Student: A phenylalanine on one of the target's strands lies against the binder's second helix, with a leucine close by. The target is a glycosyltransferase family 25 protein from a Chlamydiota bacterium, possibly just one domain of it, and the partner is a 68-residue helical minibinder.

Target: MSTCKGLNRLEKIFYINLSHRADRNALILSQLKKLGVKEEKIERIEGEHDVLNGHRGCALSHIKALKLAQERGLKEVLILEDDAFFLADNDEIETHLGYFYDRIKTYDIFFLGGRIKKSEPSSFAGISRVKSSRRAHAYLVNSHYIPKLLACFESCYQKLLSIPFAKNAPDETIIDIAWDTLLQNDLAFYTKNLVFQRGGYSDIQHVRYDDIDELIKE

Starting binder: GMSPELRDLADDVLEMLVERARESDEDDEEDRAENAEIKRKLYDRFRDAGLEEQFRRFRRRLRRRLRQ

Here is the predicted structure of the unmutated complex.
Amino acid sequence: MSTCKGLNRLEKIFYINLSHRADRNALILSQLKKLGVKEEKIERIEGEHDVLNGHRGCALSHIKALKLAQERGLKEVLILEDDAFFLADNDEIETHLGYFYDRIKTYDIFFLGGRIKKSEPSSFAGISRVKSSRRAHAYLVNSHYIPKLLACFESCYQKLLSIPFAKNAPDETIIDIAWDTLLQNDLAFYTKNLVFQRGGYSDIQHVRYDDIDELIKE
Amino acid sequence: GMSPELRDLADDVLEMLVERARESDEDDEEDRAENAEIKRKLYDRFRDAGLEEQFRRFRRRLRRRLRQ
């Protein structure tokens, strides 16, 4: 049974979506509806497309979303990318988000999903302090932290203006790498991956999957 | 049978894993670990629903799609 809690605890959810990705827009909206998220909490942010250097588009899109949260006077905001995939159901989200709010009264960022590179225990079992993380597909940010996060992202973007191709972008210009300089000292938290990212990162060959027994082939 | 909600989730996960495989670097251990975590979470949903055998059908579908 779906209750109102879960993501409905949040004041506002922004999702970044490029105008040419109507397929991703439909997918993220379908997921939020299945999770019972109230329509008035969901808002599309038109992403910035940069065909030569996606890092520039990514930075600008997140800067746009954070600035809008400031302009709206939001207390906090969940930022999603349109390739976010909620594998967790509403009950699991409510369990983790509810526990987080119960225990943590002051925070800067809470990751609903990410590739956590470095973490350490917090004072509360099941809540970790994030020191290093990749991906920006699902993070909840407290509005008091937005100026600091924006300063980081805008610095990345300014450096990227002279870097025409993504393959040449150094780590300190990539927003979900550069933010480690903030995360390692600030109140960044995580419980587990509730949200995954749909796409991979390179051309691939077929790979072995887990060793669950094969039973019958067609 | 399988609830519409679980069927939709399985279909969505299938498409996600196909997309990830198509775009992923085969040598990236972190990508492989994430994919395994995703599959494990889906398996848990099937198991909790008493549908372990139907997860085998999902695996077969996934393998078929990855051969394309």
């Amino acid at each position: 049974m779906s209750t109102c809690k879960g993501l409905n605890r949040l004041e506002k959810i922004f999702y970044i979506n490029l105008s040419h990705r109507a397929d991703r827009n439909a997918l993220i909206l379908s997921q939020l509806k299945k999770l019972g998220v109230k329509e008035e909490k969901i808002e599309r942010i038109e992403g910035e497309h940069d065909v030569l250097n996606g890092h520039r588009g990514c930075a600008l899109s997140h800067i746009k979303a954070l600035k809008l949260a400031q302009e709206r006077g939001l207390k906090e905001v969940l930022i999603l990318e349109d390739d976010a995939f909620f594998l967790a159901d509403n009950d699991e989200i409510e369990t983790h988000l509810g526990y987080f709010y119960d225990r943590i009264k002051t925070y800067d960022i809470f990751f609903l999903g990410g590739r956590i590179k470095k973490s350490e225990p917090s004072s509360f079992a099941g809540i970790s302090r994030v020191k290093s993380s990749r991906r920006a597909h699902a993070y909840l940010v407290n509005s008091h932290y937005i100026p600091k996060l924006l300063a980081c992202f805008e610095s990345c973007y300014q450096k990227l203006l002279s870097i025409p191709f993504a393959k040449n972008a150094p780590d300190e210009t990539i927003i979900d790498i550069a933010w480690d300089t903030l995360l390692q000292n600030d109140l960044a938290f995580y419980t587990k991956n509730l949200v995954f990212q749909r796409g991979g990162y390179s051309d691939i060959q077929h790979v072995r999957y887990d060793d669950i027994d094969e039973l019958i082939k067609e | 049978g399988m609830s519409p909600e679980l069927r939709d989730l399985a279909d969505d996960v299938l498409e996600m894993l196909v997309e990830r495989a198509r775009e992923s670097d085969e040598d990236d251990e972190e990508d492989r670990a994430e994919n395994a975590e995703i599959k494990r979470k889906l398996y848990d949903r099937f198991r909790d629903a008493g549908l372990e055998e139907q997860f085998r059908r999902f695996r077969r579908r996934l393998r078929r799609r990855l051969r394309q």

What surrounds that ring?

Tutor: The ring is the target's Phe196, which forms a nonpolar patch with its Leu87 and Phe85. The target's Arg115, Lys117, Arg135 and Arg198 add positive charge. All structures and effects here come from computation, with no experiment behind them. Each mutant is compared with the template, the best design so far.

Student: Take p.Met16Leu/p.Arg45Lys. Met16, in the first helix, rests on the target's Phe85 and Arg198, while Arg45, in the second, grazes its Leu87 and Asp89. What happens?

Tutor: Computed binding stays about level, so the template stands. The binder shifts, but each new residue meets the same neighbours, as seems reasonable for swaps that preserve nonpolar character and charge.

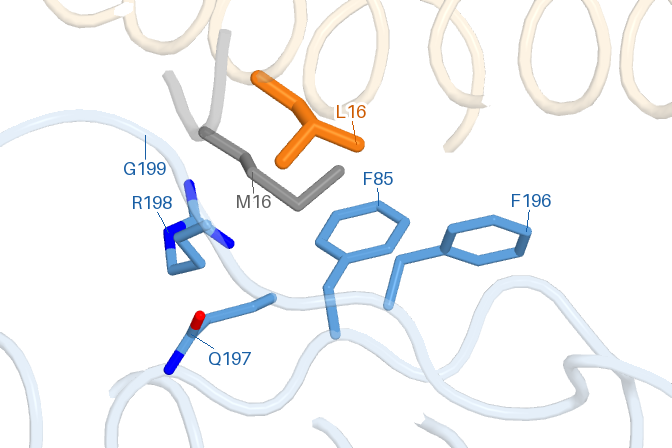
The p.Met16Leu swap near target Phe85 and Arg198, with the old side chain gray, the new one orange and target residues blue. Here and below, any dashes link polar atoms that lie close in one sampled model; the description keeps to bonds found in a majority of the models.

Student: What about p.Arg63Tyr? In the third helix, Arg63 has no lasting contact with the target.

Tutor: Predicted binding is much the same, and the swap is dropped. The tyrosine leans on the target's His206, and the repositioned binder forms hydrogen bonds to the backbone of target Tyr201. Extra contacts evidently need not add up to a gain.

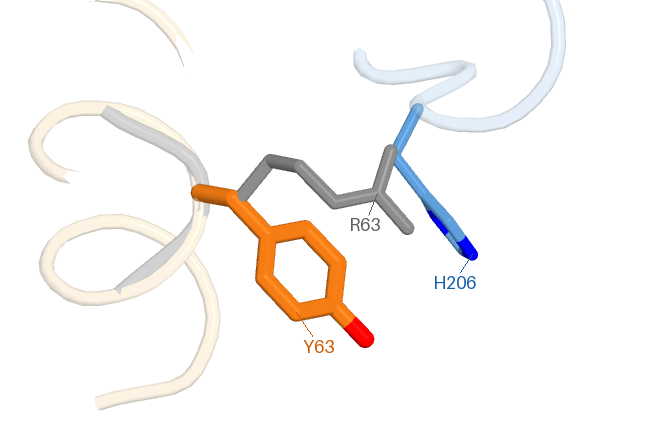
The p.Arg63Tyr swap beside target His206, with the old binder laid onto the new pose.

Student: Glu19, in the first helix, forms a salt bridge with the target's Arg198. How does p.Glu19Ala fare?

Tutor: It makes little predicted difference and isn't kept. Alanine only brushes target Gly200. As the binder moves, its Asp12 loses a bridge to target Lys34, while its Glu23 settles against target Tyr201. Both bridges appear dispensable, perhaps because water competes for such charges.

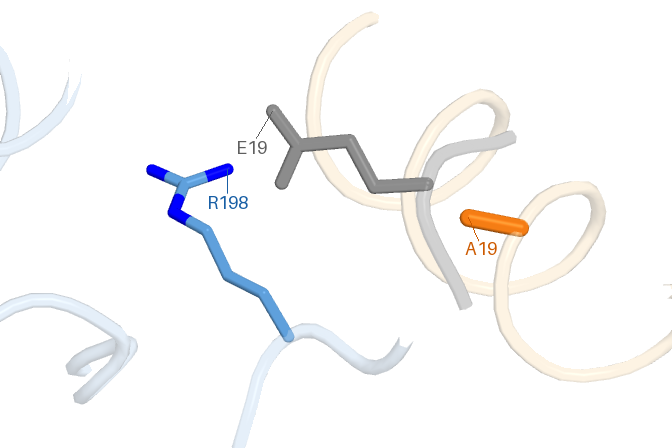
The p.Glu19Ala swap and target Arg198.

Student: And p.Tyr43Phe? Tyr43 sits in the second helix without a consistent partner on the target.

Tutor: The modelled interaction hardly changes, and tyrosine stays. Phenylalanine finds no stable partner either, so the missing hydroxyl probably had no job at the interface.

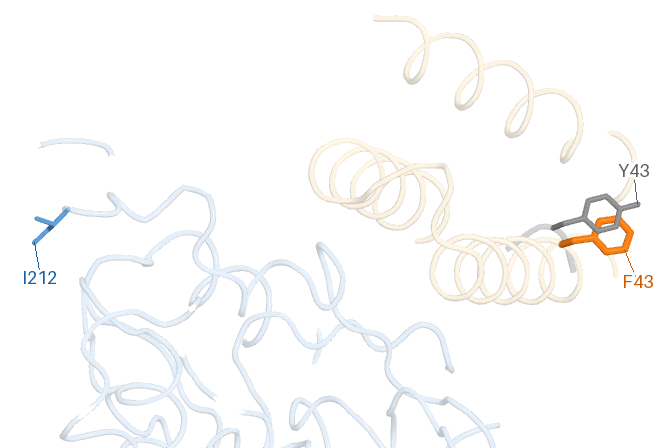
The p.Tyr43Phe swap with target Ile212.

Student: In p.Asp31Tyr/p.Arg59Leu, the second helix's Asp31 starts out paired with target Arg115 and Arg135, and the third helix's Arg59 lies on target Ile212. What follows?

Tutor: Predicted binding is far weaker, and the pair is rejected. No reliable binding arrangement emerges, so there are no new contacts to read. A bulky ring may fit poorly where a small acid met the arginines, but either swap could be responsible.

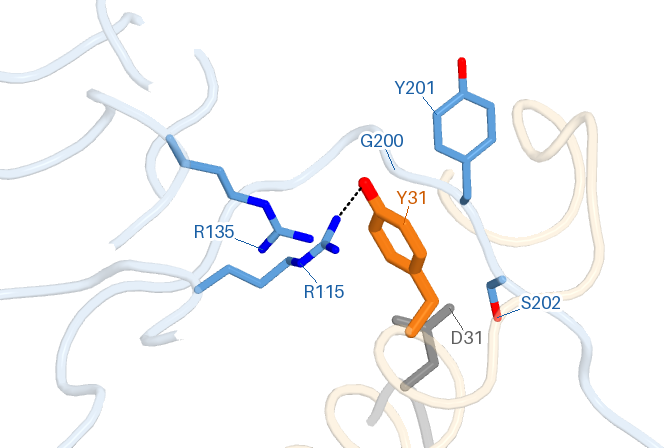
The p.Asp31Tyr swap near target Arg115 and Arg135.

Student: Suppose the unengaged Tyr43 takes a charge, with p.Tyr43Arg?

Tutor: Computed binding holds roughly steady, leaving the template as it is. The arginine just reaches target Glu218, and the binder's Asn35 and Lys39 come to touch target Leu215. Position 43 seems peripheral enough to accept quite different chemistry.

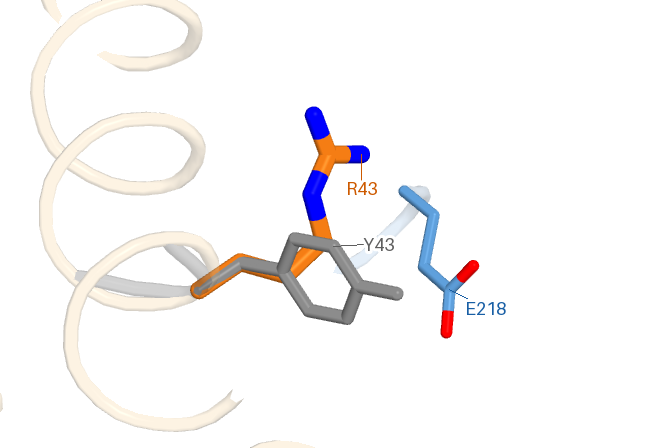
The p.Tyr43Arg swap near target Glu218, with the old binder laid onto the new pose.

Student: Arg20, in the first helix, hydrogen-bonds to the backbone of target Gln197 and lies along Arg198 and Gly199, close to the like charges of Arg115 and Arg135. What does p.Arg20Val do?

Tutor: It is predicted to weaken binding greatly and is discarded. The complex no longer has a trustworthy pose. Valine removes the repulsion, but its short side chain cannot hydrogen-bond and suits helices less well, which may cost much more.

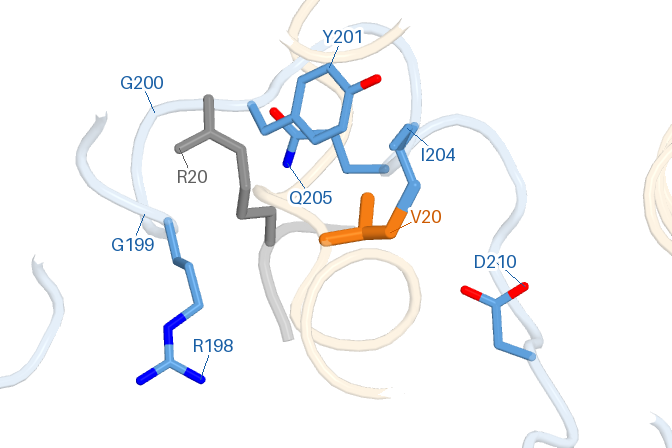
The p.Arg20Val swap beside target Arg198, Gly199 and Gly200.

Student: Lys41, in the second helix, lies across target Leu87 and Phe196, bridges to Glu92 and sits near Lys192. How about p.Lys41Gln?

Tutor: Computed binding goes up sharply, and this mutant becomes the template. Glutamine still covers the leucine and the ring, and it hydrogen-bonds to the backbone of target Asn193. The binder's Arg45 also gains a bond to the backbone of target Leu87. Those bonds, and relief from repulsion by target Lys192, probably outweigh the lost salt bridge.

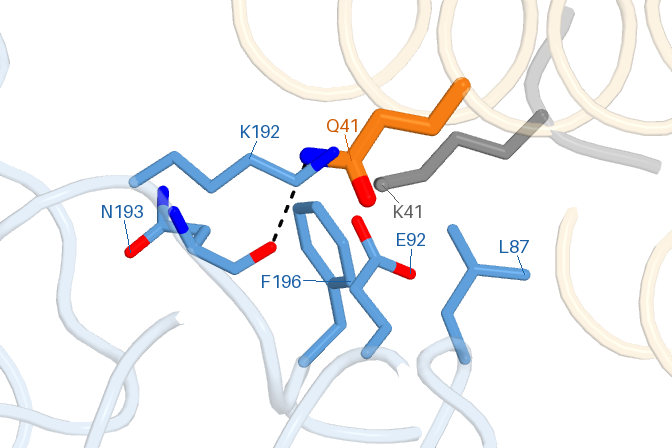
The p.Lys41Gln swap among target Leu87, Glu92, Lys192, Asn193 and Phe196.

Student: In this template, the binder's Asp31 pairs with target Arg115. What comes of p.Asp31Asn?

Tutor: Predicted binding is essentially unchanged, so aspartate remains. Asparagine makes only glancing contact with that arginine. The charge looks optional, perhaps because the binder has other acids nearby, and this suggests that losing it may not have been the whole problem in p.Asp31Tyr/p.Arg59Leu.

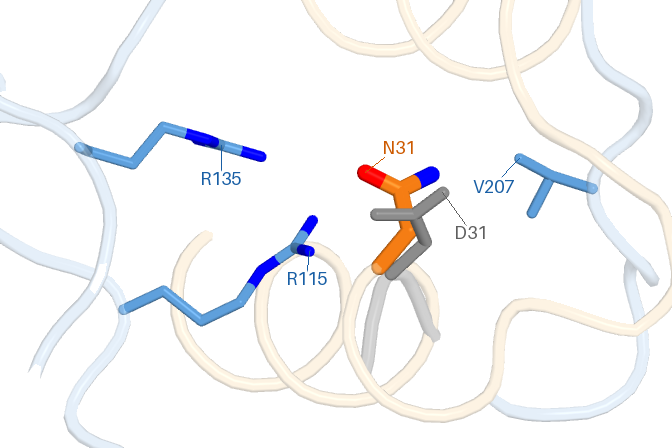
The p.Asp31Asn swap near target Arg115 and Arg135, with the old binder laid onto the new pose.

Student: Consider p.Glu19Asn/p.Arg20Tyr. Glu19 now touches target Gly199, and Arg20 bonds to the backbone of target Gln197, near Arg135.

Tutor: The modelled interaction gets weaker, and neither swap is adopted. Asn19 has no regular partner, while Tyr20 keeps the bond to the target's backbone. Since position 19 tolerated alanine earlier, I suspect the tyrosine, though this mutant cannot separate them.

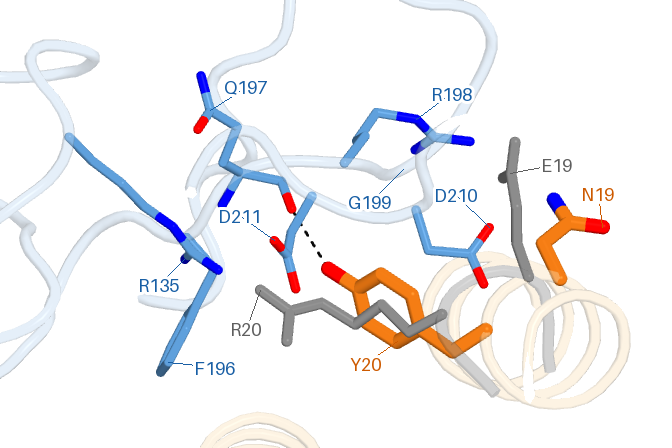
The p.Glu19Asn/p.Arg20Tyr swaps near target Arg135, Gln197, Arg198 and Gly199.

Student: Further along that helix, Glu23 rests against target Gly199. What is the effect of p.Glu23Gln?

Tutor: It is expected neither to help nor to hurt much, and the template keeps its glutamate. Glutamine lies against target Tyr201 instead. With no salt bridge to lose, a neutral side chain of similar size presumably serves equally well.

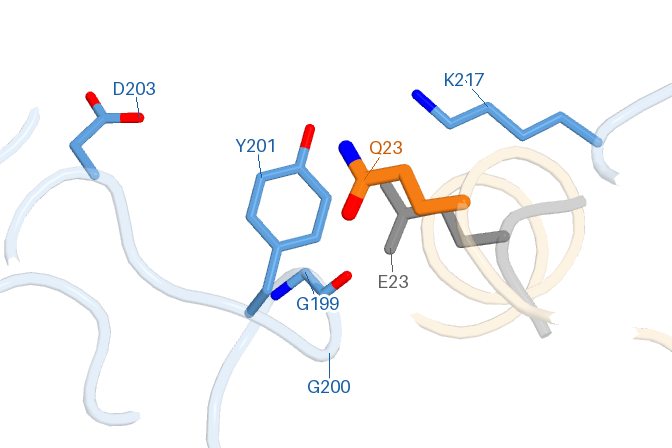
The p.Glu23Gln swap by target Gly199, Gly200 and Tyr201.

Student: What of p.Glu19Asp/p.Arg45Tyr? Glu19 touches target Gly199, and Arg45 bonds to the backbone of target Leu87 while pairing with Asp89.

Tutor: There is no real change in computed binding, so both are set aside. Asp19 skims target Arg198. Tyr45 lies on target Leu87 and Asp89, bonding to the latter's backbone, and the binder's Ile38 also reaches Leu87. The new packing may offset the lost charge pair.

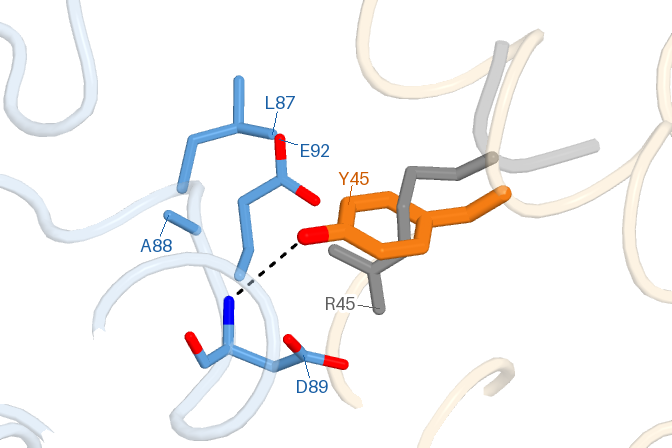
The p.Arg45Tyr swap near target Leu87, Ala88, Asp89 and Glu92.

Student: Leu9, in the first helix, sits on target Leu87. Glu37, in the second, hydrogen-bonds to target Asn193 and lies against Phe196. How does p.Leu9Lys/p.Glu37Lys do?

Tutor: Computed binding goes down steeply, and the template is unchanged. Lys9 trades its nonpolar contact for a bond to the backbone of target Phe86. Lys37 still touches the target's ring but loses the bond to Asn193. Either loss could matter, as could adding positive charge against an already basic site.

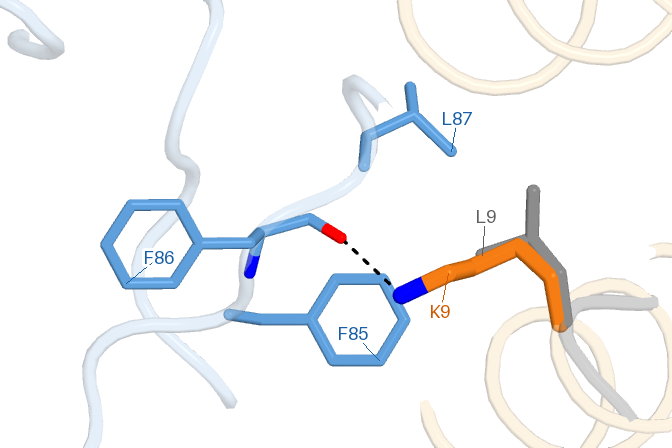
The p.Leu9Lys swap near target Phe85, Phe86 and Leu87, with the old binder laid onto the new pose.

Student: Ile38, in the second helix, also lies against target Phe196. What happens with p.Ile38Gly?

Tutor: Predicted binding is much weaker, so isoleucine stays. Glycine scarcely meets target Leu87 or Phe196. The binder slides, and its Met16 reaches the ring, but despite some new contacts its Glu30 and Glu34 lose their bridges to target Arg115, and its Arg45 loses the one to Asp89. Isoleucine's nonpolar bulk probably seats the helix, which glycine may also loosen.

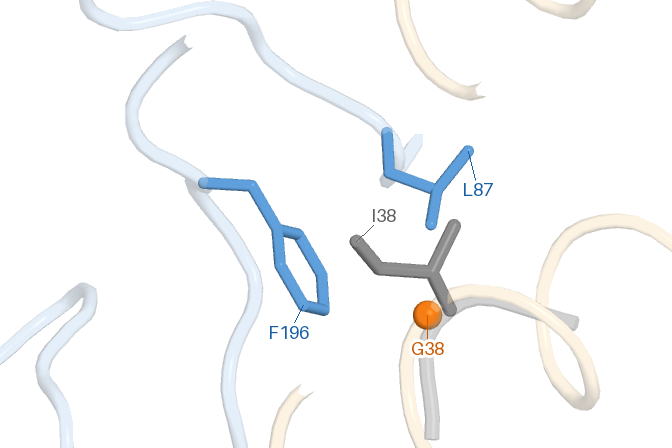
The p.Ile38Gly swap facing target Leu87 and Phe196.

Student: And p.Glu37Arg, where the glutamate bonds to target Asn193 and touches Phe196?

Tutor: That is expected to hurt a great deal, and it isn't retained. Arginine only grazes the asparagine and leaves the ring. Both mutants with a positive residue here lose the hydrogen bond, so the position likely favors an acceptor or a negative charge. This doesn't tell us what p.Leu9Lys would do alone.

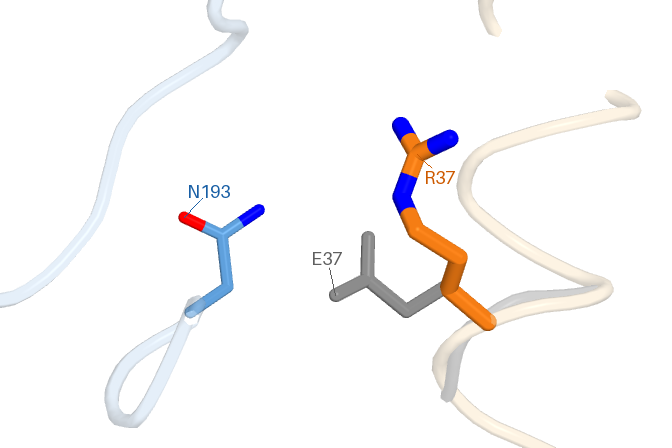
The p.Glu37Arg swap near target Asn193, with the old binder laid onto the new pose.

Student: What about p.Arg20Tyr by itself? The arginine bonds to the backbone of target Gln197, close to Arg135.

Tutor: The modelled interaction gets weaker, and arginine is kept. Tyrosine preserves the bond and spreads over target Gly199, Gly200 and Tyr201, so the contacts don't explain the decline. It does suggest that this swap could account for the earlier result with p.Glu19Asn. A long, flexible side chain may fit better than either valine or a rigid ring.

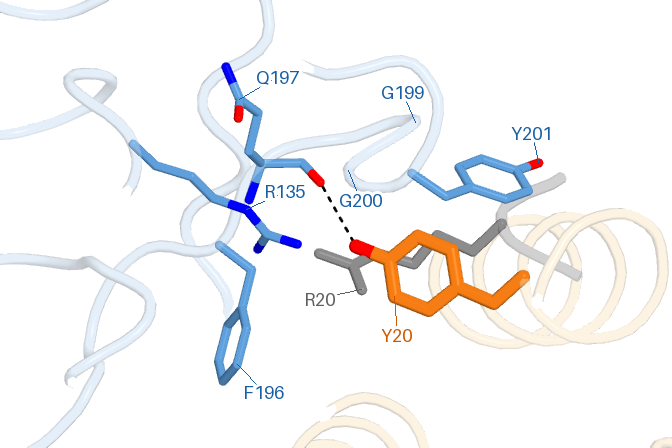
The p.Arg20Tyr swap near target Gln197, Gly199, Gly200 and Tyr201.

Student: How does p.Met16Leu/p.Arg45Lys behave on the Gln41 template? Met16 rests on target Phe85 and Arg198, and Arg45 engages the backbone of target Leu87 and the charge of Asp89.

Tutor: The pair is predicted to strengthen binding, and the mutant becomes the template. Leu16 keeps methionine's partners, while Lys45 lies on target Leu87 and bridges to Glu92. The binder's Lys41 once held that glutamate, so replacing it may have freed a partner, which could explain why these swaps were neutral before. Neither can be credited separately.

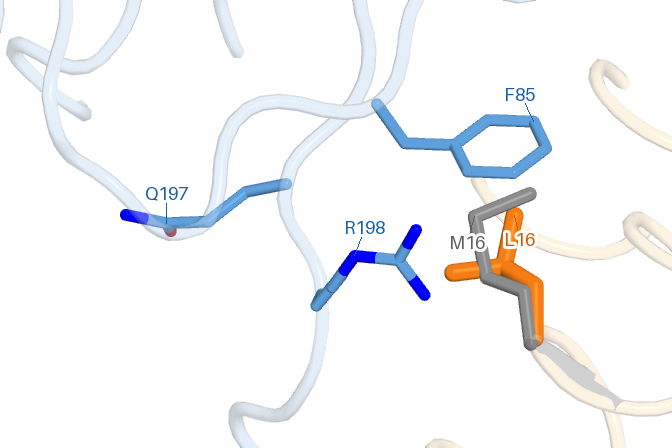
The p.Met16Leu swap near target Phe85, Gln197 and Arg198, with the old binder laid onto the new pose.

Student: What does p.Ile38Ser do, with the isoleucine still against target Phe196?

Tutor: Computed binding goes down a long way, and the swap is declined. The binder has no dependable pose. Small, polar serine presumably fails to cover the ring, much as glycine did.

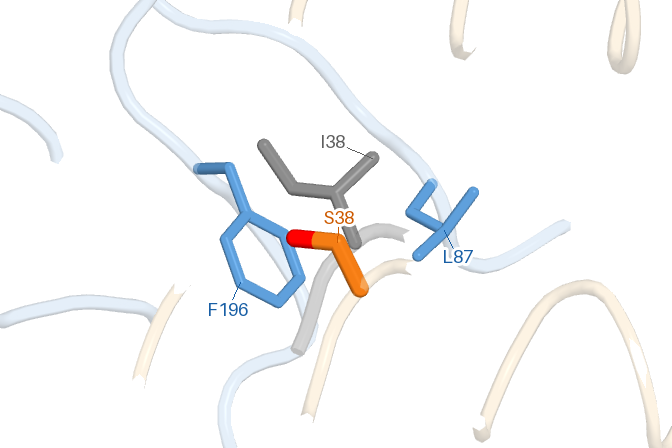
The p.Ile38Ser swap facing target Leu87 and Phe196.

Student: Which design comes out best overall?

Tutor: The one carrying p.Met16Leu/p.Lys41Gln/p.Arg45Lys. Its predicted binding is far stronger than the starting binder's, and its interface is modelled with confidence, though real binding remains unknown.

Final binder: GMSPELRDLADDVLELLVERARESDEDDEEDRAENAEIKRQLYDKFRDAGLEEQFRRFRRRLRRRLRQ

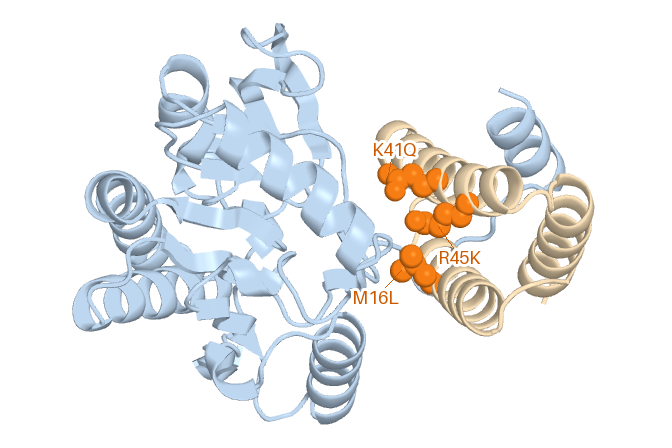
The whole final complex, with the target pale blue, the binder pale orange and side chains that differ from the start as orange spheres.

Student: So what does this target want from a binder?

Tutor: The predictions favor covering its nonpolar patch: a bulky hydrophobic residue such as Ile38 on target Phe196, with the binder's Leu9, Val13 and Leu16 over target Leu87 and Phe85. Around the patch, they favor neutral Gln41 bonding to the backbone of target Asn193, an acid at 37, and Arg20 reaching the backbone of target Gln197. Alongside Gln41, they prefer Leu16 and Lys45 together, with the lysine meeting target Glu92.

The binder's Glu30, Asp31 and Glu34 complement the basic cluster around target Arg115, although position 31 can give up its charge. Positions 19, 23, 43 and 63 look tolerant. The predictions argue against small residues at 38, positive charge at 37, lysine at 41, and valine or tyrosine at 20.